Student: The target is the growth inhibitor PemK from Pseudomonadota: MTHLAYRTSRSLLFPNGLATRTRGLLADFNRWDIVSVPFPYTNRPVEQRRPALVIGQHRTEGSPHLLWVLMITSASHRQWYGDVLVSDRVEAGLPAESLVRTAKIATIEAADARRIGVLPPVDRVGVQTFIRSNLSESVVG

The starting binder is a nanobody: QVQLVESGGGLVQAGGSLRLSCAASGFTSSGIIVYWYRQAPGKEREWVAAISFRDGPTEYADSVKGRFTISRDNAKNTVYLQMNSLKPEDTAVYYCYVKSLGEYWGQGTQVTVSA

Structure prediction before any mutation:
């Protein structure tokens, strides 16, 4: 199944909170959306998809529409500094208890993403705090 | 030792305002997030607002957006919750909460909003 093939009917059923009056445009995403994306840097022959948190995007005419995301992993894995537990997995659209791994930033094409939920507001300050810490150390050296 | 002391609760008429304070001590690290929670009689404790103590990002529960403002004063090690346009359904005990190396709760302060 191609990731583009069903956009016309599916986006009408589960809109990103906007009216469903526009067709043919790229999918709309917002910061704090949780999306299903192809797993970055995989060498597997089959498509593997992972949950990720949208923290930003690049949308400029003449360029690919890109999402900046943090990878989400199972809470059953070893926890890292900077992981944020997702407090409500149903609101987030996640099948199991999960961690936003703020150390694992990736860029993906928006065309490859499917919206599955939203990060609960209570978890957002934690994510923002760790992102700022990570970027500050990178920028200053 | 981490200590959280809330103050500023009281009785106020609907449409009124109150400002709660959470005085925090014993913290040593950056990245501390201070939360306000509230618990009405017979209800589960619910999240109200959060602020990053150092950086200042804030988030609010939908039920209080536009009416409540969380802020901080670094010099006093204090977080505030300014509550405007209060409604009877805001009646609750309000708790300050910090998640750091452990979980720390204040004793709570009662807010009562009369019709």
């Amino acid at each position: 199944m191609t990731h583009l093939a069903y956009r016309t009917s599916r986006s009408l059923l589960f809109p990103n909170g906007l009216a469903t009056r526009t067709r043919g445009l790229l999918a709309d995403f917002n910061r704090w959306d949780i999306v299903s994306v192809p797993f970055p840097y995989t060498n597997r022959p089959v498509e593997q998809r992972r949950p990720a948190l949208v923290i930003g995007q690049h949308r400029t005419e003449g360029s690919p529409h890109l999402l900046w995301v943090l990878m989400i992993t199972s809470a059953s894995h070893r926890q890292w500094y900077g992981d944020v537990l997702v407090s409500d997995r149903v609101e987030a659209g996640l099948p199991a208890e999960s961690l936003v791994r703020t150390a694992k930033i990736a860029t993906i094409e928006a065309a490859d993403a499917r919206r599955i939920g939203v990060l609960p507001p209570v978890d957002r300050v934690g994510v923002q705090t760790f992102i700022r810490s990570n970027l500050s150390e990178s920028v200053v050296g | 030792q981490v200590q959280l002391v809330e103050s500023g609760g009281g009785l106020v008429q609907a449409g009124g305002s109150l400002r709660l304070s959470c005085a925090a001590s014993g913290f040593t690290s950056s990245g501390i997030i201070v939360y306000w929670y509230r618990q009405a009689p017979g209800k589960e404790r619910e999240w109200v607002a959060a602020i990053s103590f150092r950086d200042g990002p804030t988030e609010y529960a939908d039920s209080v957006k536009g009416r409540f403002t969380i802020s901080r004063d670094n010099a006093k090690n204090t977080v505030y919750l300014q509550m405007n346009s209060l409604k009877p359904e805001d009646t609750a005990v309000y708790y300050c909460y910090v998640k750091s190396l452990g979980e720390y709760w204040g004793q709570g302060t009662q807010v009562t909003v009369s019709a």

Where do they meet?

Tutor: Mainly along a helical stretch of the target, from P121 to R132. The binder contributes I33 and Y35 from CDR1, framework W47, and A50, S52, D55, P57 and E59 from CDR2. Numbering is sequential along each chain, and every mutation is in the binder. All structures and binding effects here are model predictions, not experimental findings.

Student: Y35 rests against target V122, and D55 against target R132. What happens with Y35P and D55N?

Tutor: The candidate is predicted to bind far worse, with no reliable placement on the target. Proline may disturb the binder's strand, though the two mutations cannot be separated.

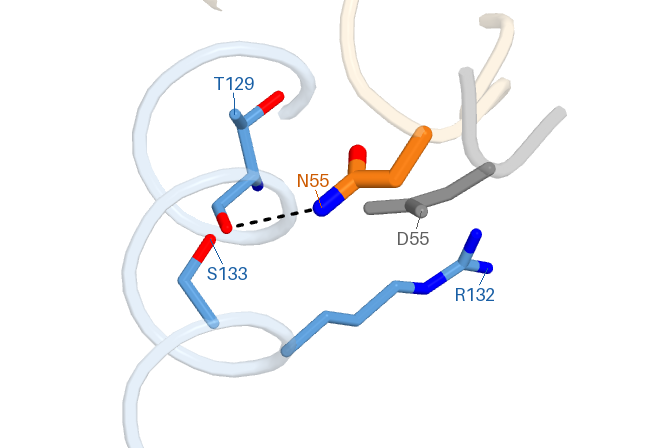
D55N beside target T129, R132 and S133, with the old side chain gray, the new one orange and target residues blue. Only one of the repeated predictions is pictured each time, with dashes for its possible hydrogen bonds; the text goes by what most predictions agree on, which may be fewer bonds.

Student: S52 hydrogen-bonds to target T129. What about S52T?

Tutor: The modelled interaction gets weaker. Threonine touches target V125 and loses the hydrogen bond, perhaps because its extra methyl turns the hydroxyl away.

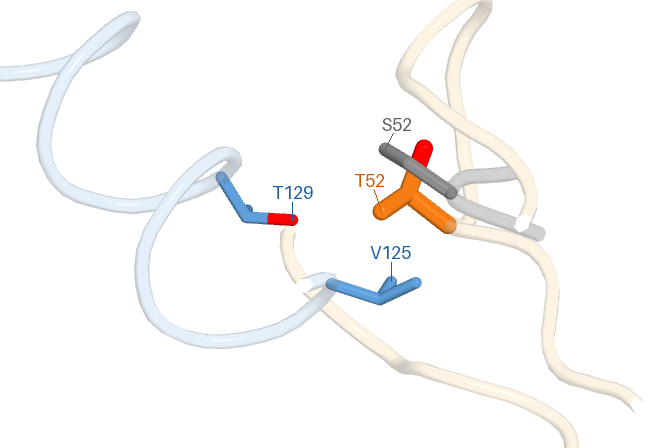
S52T with target V125 and T129.

Student: And Y35M alone, replacing the ring against target V122?

Tutor: Predicted binding is far worse, and no dependable pose emerges. A flexible hydrophobic chain apparently cannot replace tyrosine's broad, rigid ring.

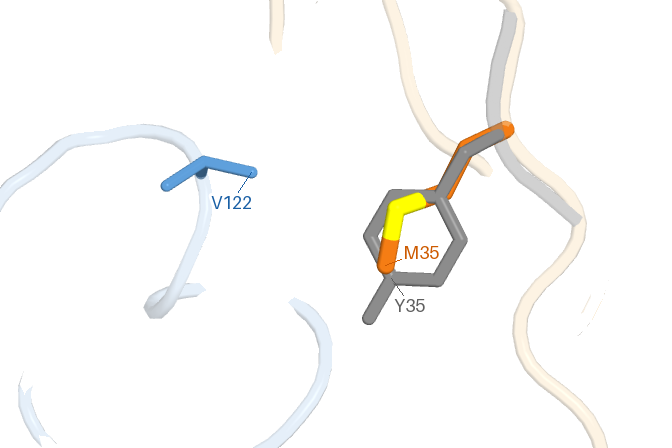
Y35M overlaid on the earlier pose, near target V122.

Student: I33 contacts target V125, while P57 contacts target Q128 and R132. How do I33L and P57Q fare?

Tutor: They are predicted to bind worse. Leucine shifts to target G126, glutamine keeps proline's partners, and binder R54 gains target T129 and a hydrogen bond to S133. Those contacts don't explain the decline.

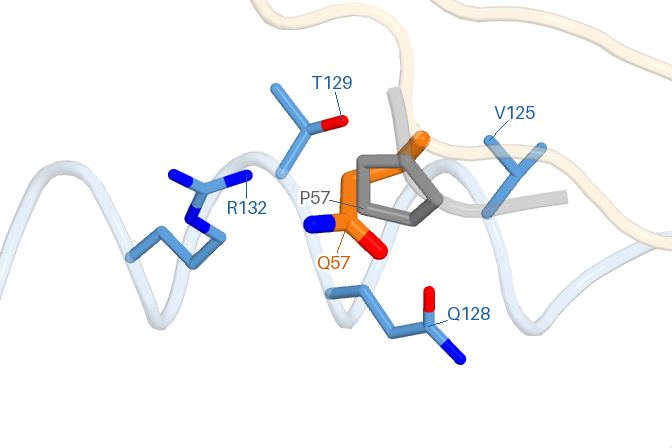
P57Q with target V125, Q128, T129 and R132.

Student: Suppose I33L, at the V125 contact, comes with G31A, where glycine only grazes target T129.

Tutor: The modelled interaction gets stronger, and this candidate becomes the incumbent, our best so far. Leucine lies against target G126 and T129, and alanine brushes Y81, T129 and F130. Binder D55 gains a salt bridge to target R132, which P57 stops touching. A snugger fit on the helix may help, but neither mutation earns sole credit.

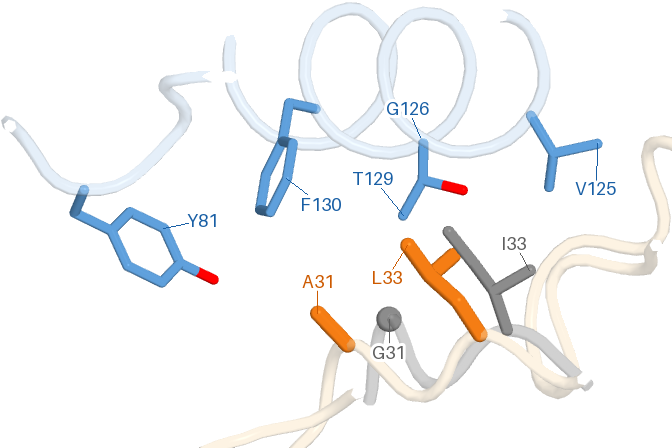
I33L and G31A with target Y81, V125, G126, T129 and F130.

Student: R54 has no lasting target contact, and D55 has that salt bridge. What do R54D and D55F do?

Tutor: Predicted binding is about unchanged, so the incumbent stays. D54 finds no steady partner, while phenylalanine covers target T129, R132 and S133. Binder L33 adds target V125, and P57 regains R132. The extra packing may just offset the lost salt bridge.

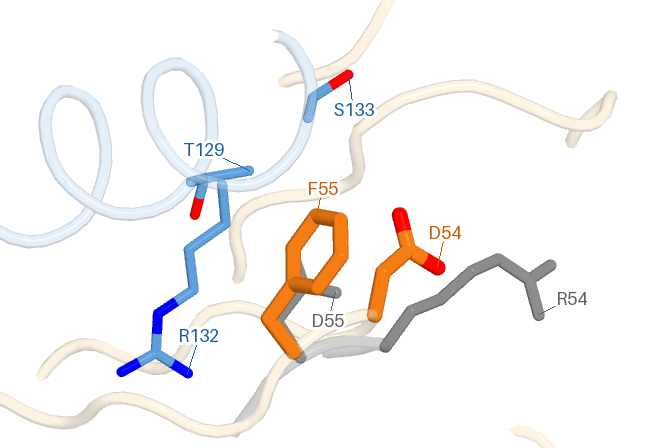
D55F and R54D with target T129, R132 and S133.

Student: I51 scarcely reaches target V125, and S52 bonds to target T129. What about I51N with S52P?

Tutor: The modelled interaction gets far weaker, leaving no trustworthy pose. Proline removes the bonding hydroxyl and constrains the backbone, while asparagine may unsettle the binder's core. Either could be responsible.

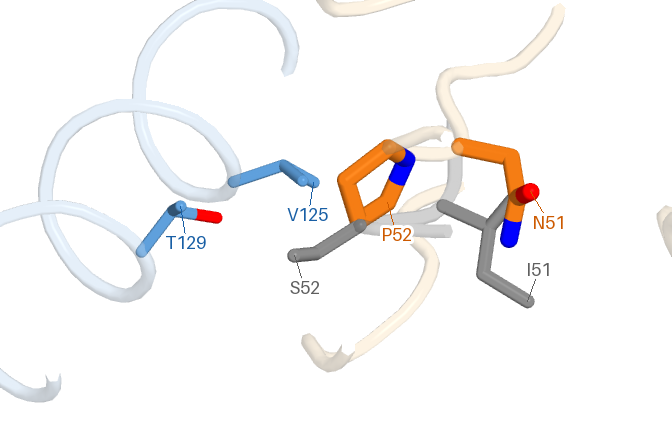
S52P and I51N with target V125 and T129.

Student: Take I51T, at that faint V125 contact, with D55F, at the salt bridge to target R132.

Tutor: This pair is predicted to bind better, and both mutations enter the incumbent. T51 still hardly touches V125. F55 spreads over target T129, R132 and S133, with a backbone hydrogen bond to R132. Binder S52 adds packing on T129, and P57 on V125. The ring plausibly suits arginine's long side chain, but D55F brought no net gain alongside R54D, so its partner mutation seems to matter.

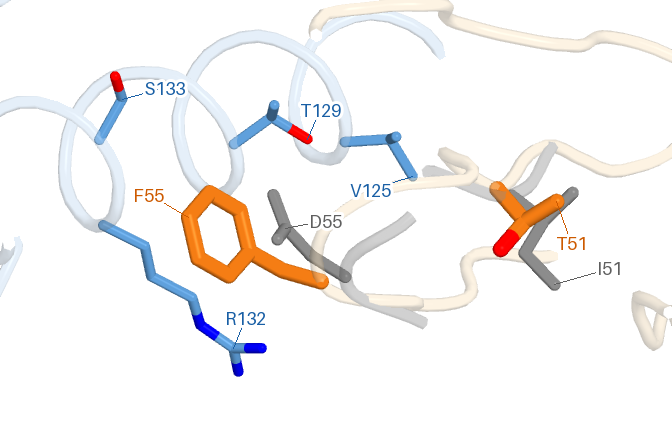
D55F and I51T with target V125, T129, R132 and S133.

Student: F55 has those contacts, and P57 sits on target V125 and Q128. What follows from F55H and P57T?

Tutor: A weaker modelled interaction. Histidine keeps T129 and R132 and hydrogen-bonds to target S133, but the backbone bond goes. Threonine retains only Q128. Losing nonpolar coverage may cost more than the new bond returns.

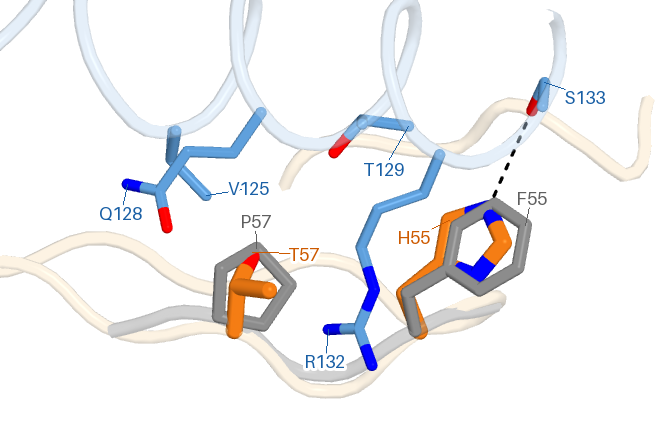
F55H and P57T with target V125, Q128, T129, R132 and S133.

Student: L33 touches target G126 and T129, and P57 touches V125 and Q128. How about L33Y with P57L?

Tutor: They are predicted to bind far worse. Tyrosine meets V125 and G126, and leucine meets Q128 and R132. Binder I32 gains target T129 and F130, and Y35 bonds to the backbone of target V122, but the hydrogen bonds from S52 and F55 disappear. The bulkier residues probably push the binder out of position.

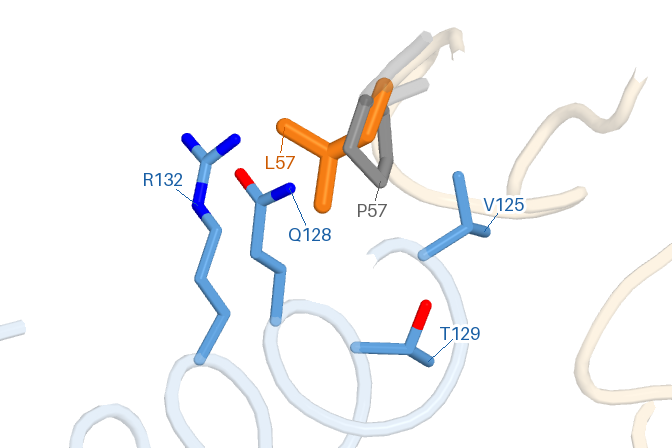
P57L with target V125, Q128, T129 and R132.

Student: And P57I alone, at the same contact with target V125 and Q128?

Tutor: The modelled interaction holds about level, and proline stays. Isoleucine keeps both partners and adds target R132, while binder F55 loses its backbone bond. The gain and loss may cancel.

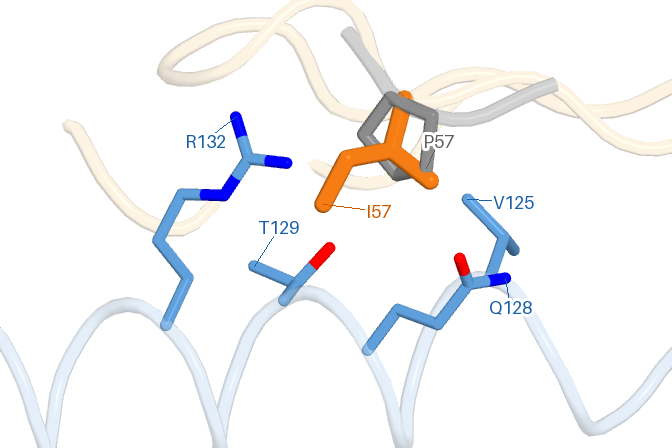
P57I with target V125, Q128, T129 and R132.

Student: Y35 leans on target V122. E59 lies against target R124 and V125 and hydrogen-bonds to Q128. What about Y35G and E59D?

Tutor: Far worse predicted binding, without a credible pose. Glycine removes the ring and aspartate shortens the acid's reach, so both contacts could suffer.

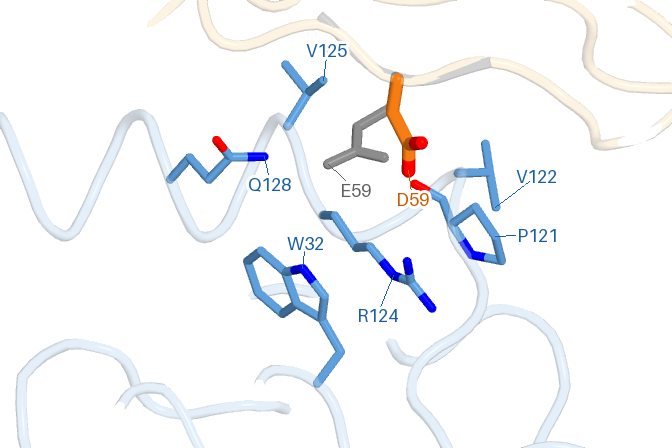
E59D overlaid on the earlier pose, near target P121, R124, V125 and Q128.

Student: A31 only brushes target Y81 and F130. What does A31N do?

Tutor: The modelled interaction gets stronger, and A31N joins the incumbent. Asparagine hydrogen-bonds to target Y81 and S133 and packs against T129 and F130. Its amide seems to reach hydroxyls that alanine cannot bond with, linking a target loop to the helix.

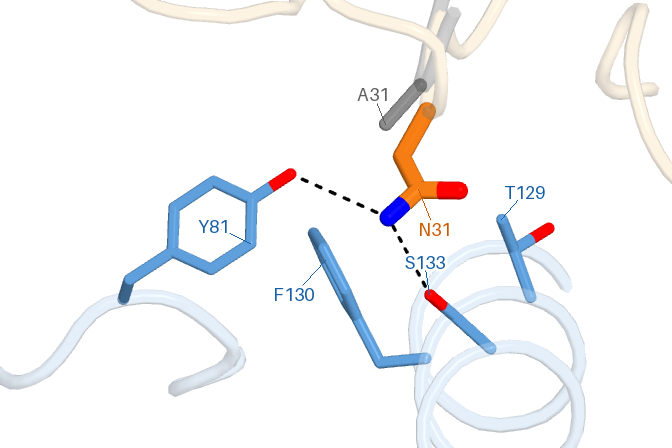
A31N with target Y81, T129, F130 and S133.

Student: What if E59F replaces the glutamate touching target R124, V125 and Q128?

Tutor: It is predicted to bind far worse, and its placement becomes uncertain. Phenylalanine cannot make the hydrogen bond to Q128 and offers no negative charge beside R124, which likely explains the loss.

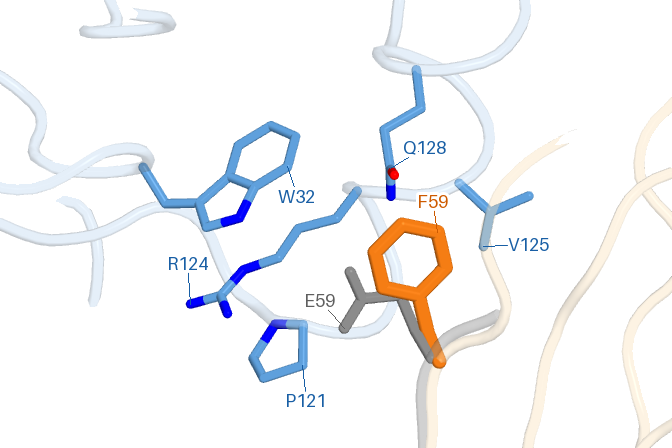
E59F overlaid on the earlier pose, near target R124, V125 and Q128.

Student: Consider Y35H, against target V122, with E59V, against R124, V125 and Q128.

Tutor: The modelled interaction gets far weaker, again with no convincing pose. Histidine is a smaller, more polar ring, and valine is short and uncharged. Either may fail to replace the original contact.

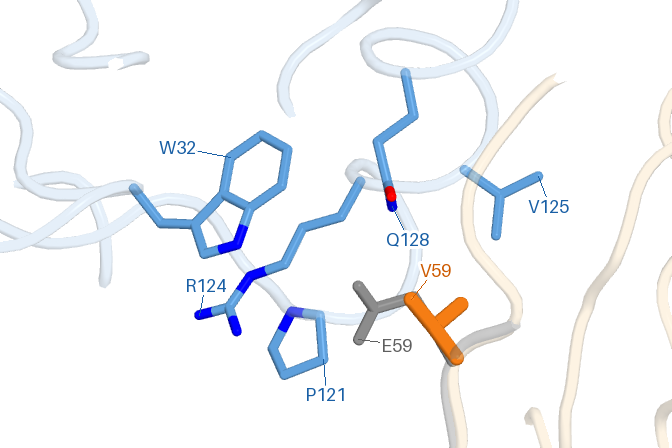
E59V overlaid on the earlier pose, near target R124, V125 and Q128.

Student: L33 contacts target G126 and T129, and P57 contacts V125 and Q128. How do L33I and P57K fare?

Tutor: Predicted binding is far worse. Isoleucine keeps leucine's partners and adds V125, but lysine holds only Q128. The hydrogen bonds from binder S52 to T129 and E59 to Q128 vanish. A positive charge near the target's arginines may be unfavorable, though lysine's effect isn't isolated.

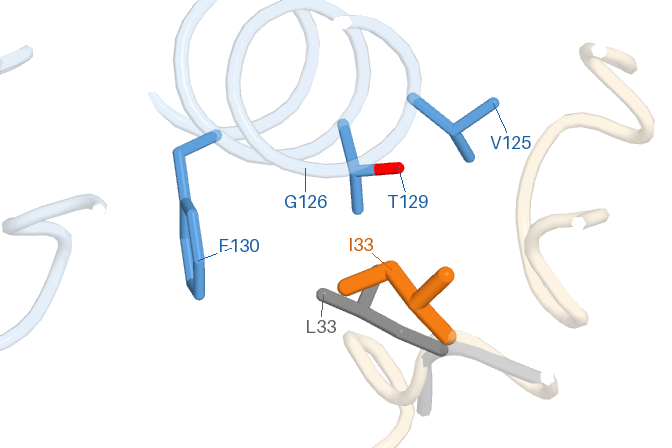
L33I with target V125, G126, T129 and F130.

Student: And P57K with E59R, where both old residues touch target V125 and Q128, and glutamate also touches R124?

Tutor: That candidate is predicted to bind far worse and has no reliable pose. Two new positive charges near target R124 and R132 probably bring repulsion.

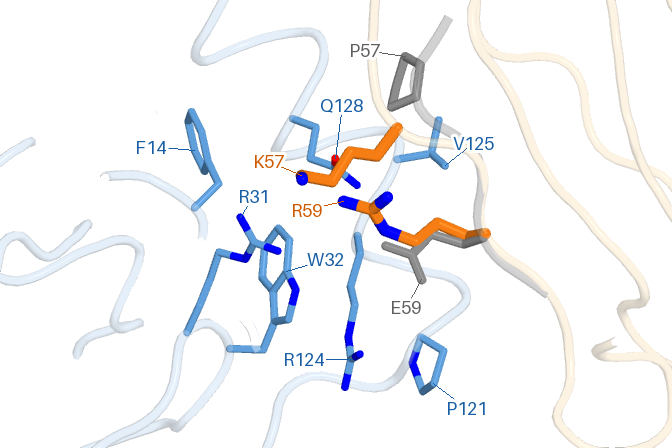
E59R and P57K overlaid on the earlier pose, near target R124, V125 and Q128.

Student: Which design is best overall?

Tutor: The incumbent, carrying G31N, I33L, I51T and D55F. It is predicted to bind far better than the start, with a confidently modelled interface: QVQLVESGGGLVQAGGSLRLSCAASGFTSSNILVYWYRQAPGKEREWVAATSFRFGPTEYADSVKGRFTISRDNAKNTVYLQMNSLKPEDTAVYYCYVKSLGEYWGQGTQVTVSA

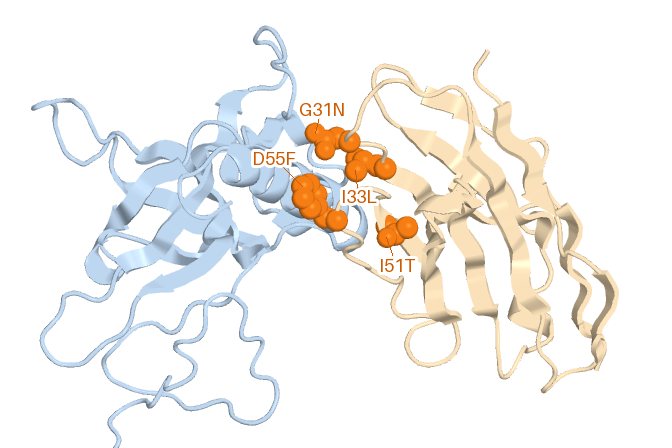
The final complex, with the target pale blue, the binder pale orange and side chains that differ from the start as orange spheres.

Student: So what does this target want from a binder?

Tutor: The predictions favor nonpolar packing along its helix, held by well-placed hydrogen bonds. Binder Y35 and W47 cover target V122, A50 and P57 cover V125, and L33 fits against G126 and T129. Glutamate at 59 suits target R124 and Q128, serine at 52 bonds to T129, and asparagine at 31 bridges Y81 and S133. The best design also lays F55 over target R132, bonds R54 to S133 and S136, and rests L101 on Y81.

Avoid replacing Y35, S52 or E59, since every candidate that does so is predicted to bind worse. Position 57 tolerates isoleucine, while polar or positive residues there, and tyrosine at 33, appear only in pairs with weaker modelled interactions.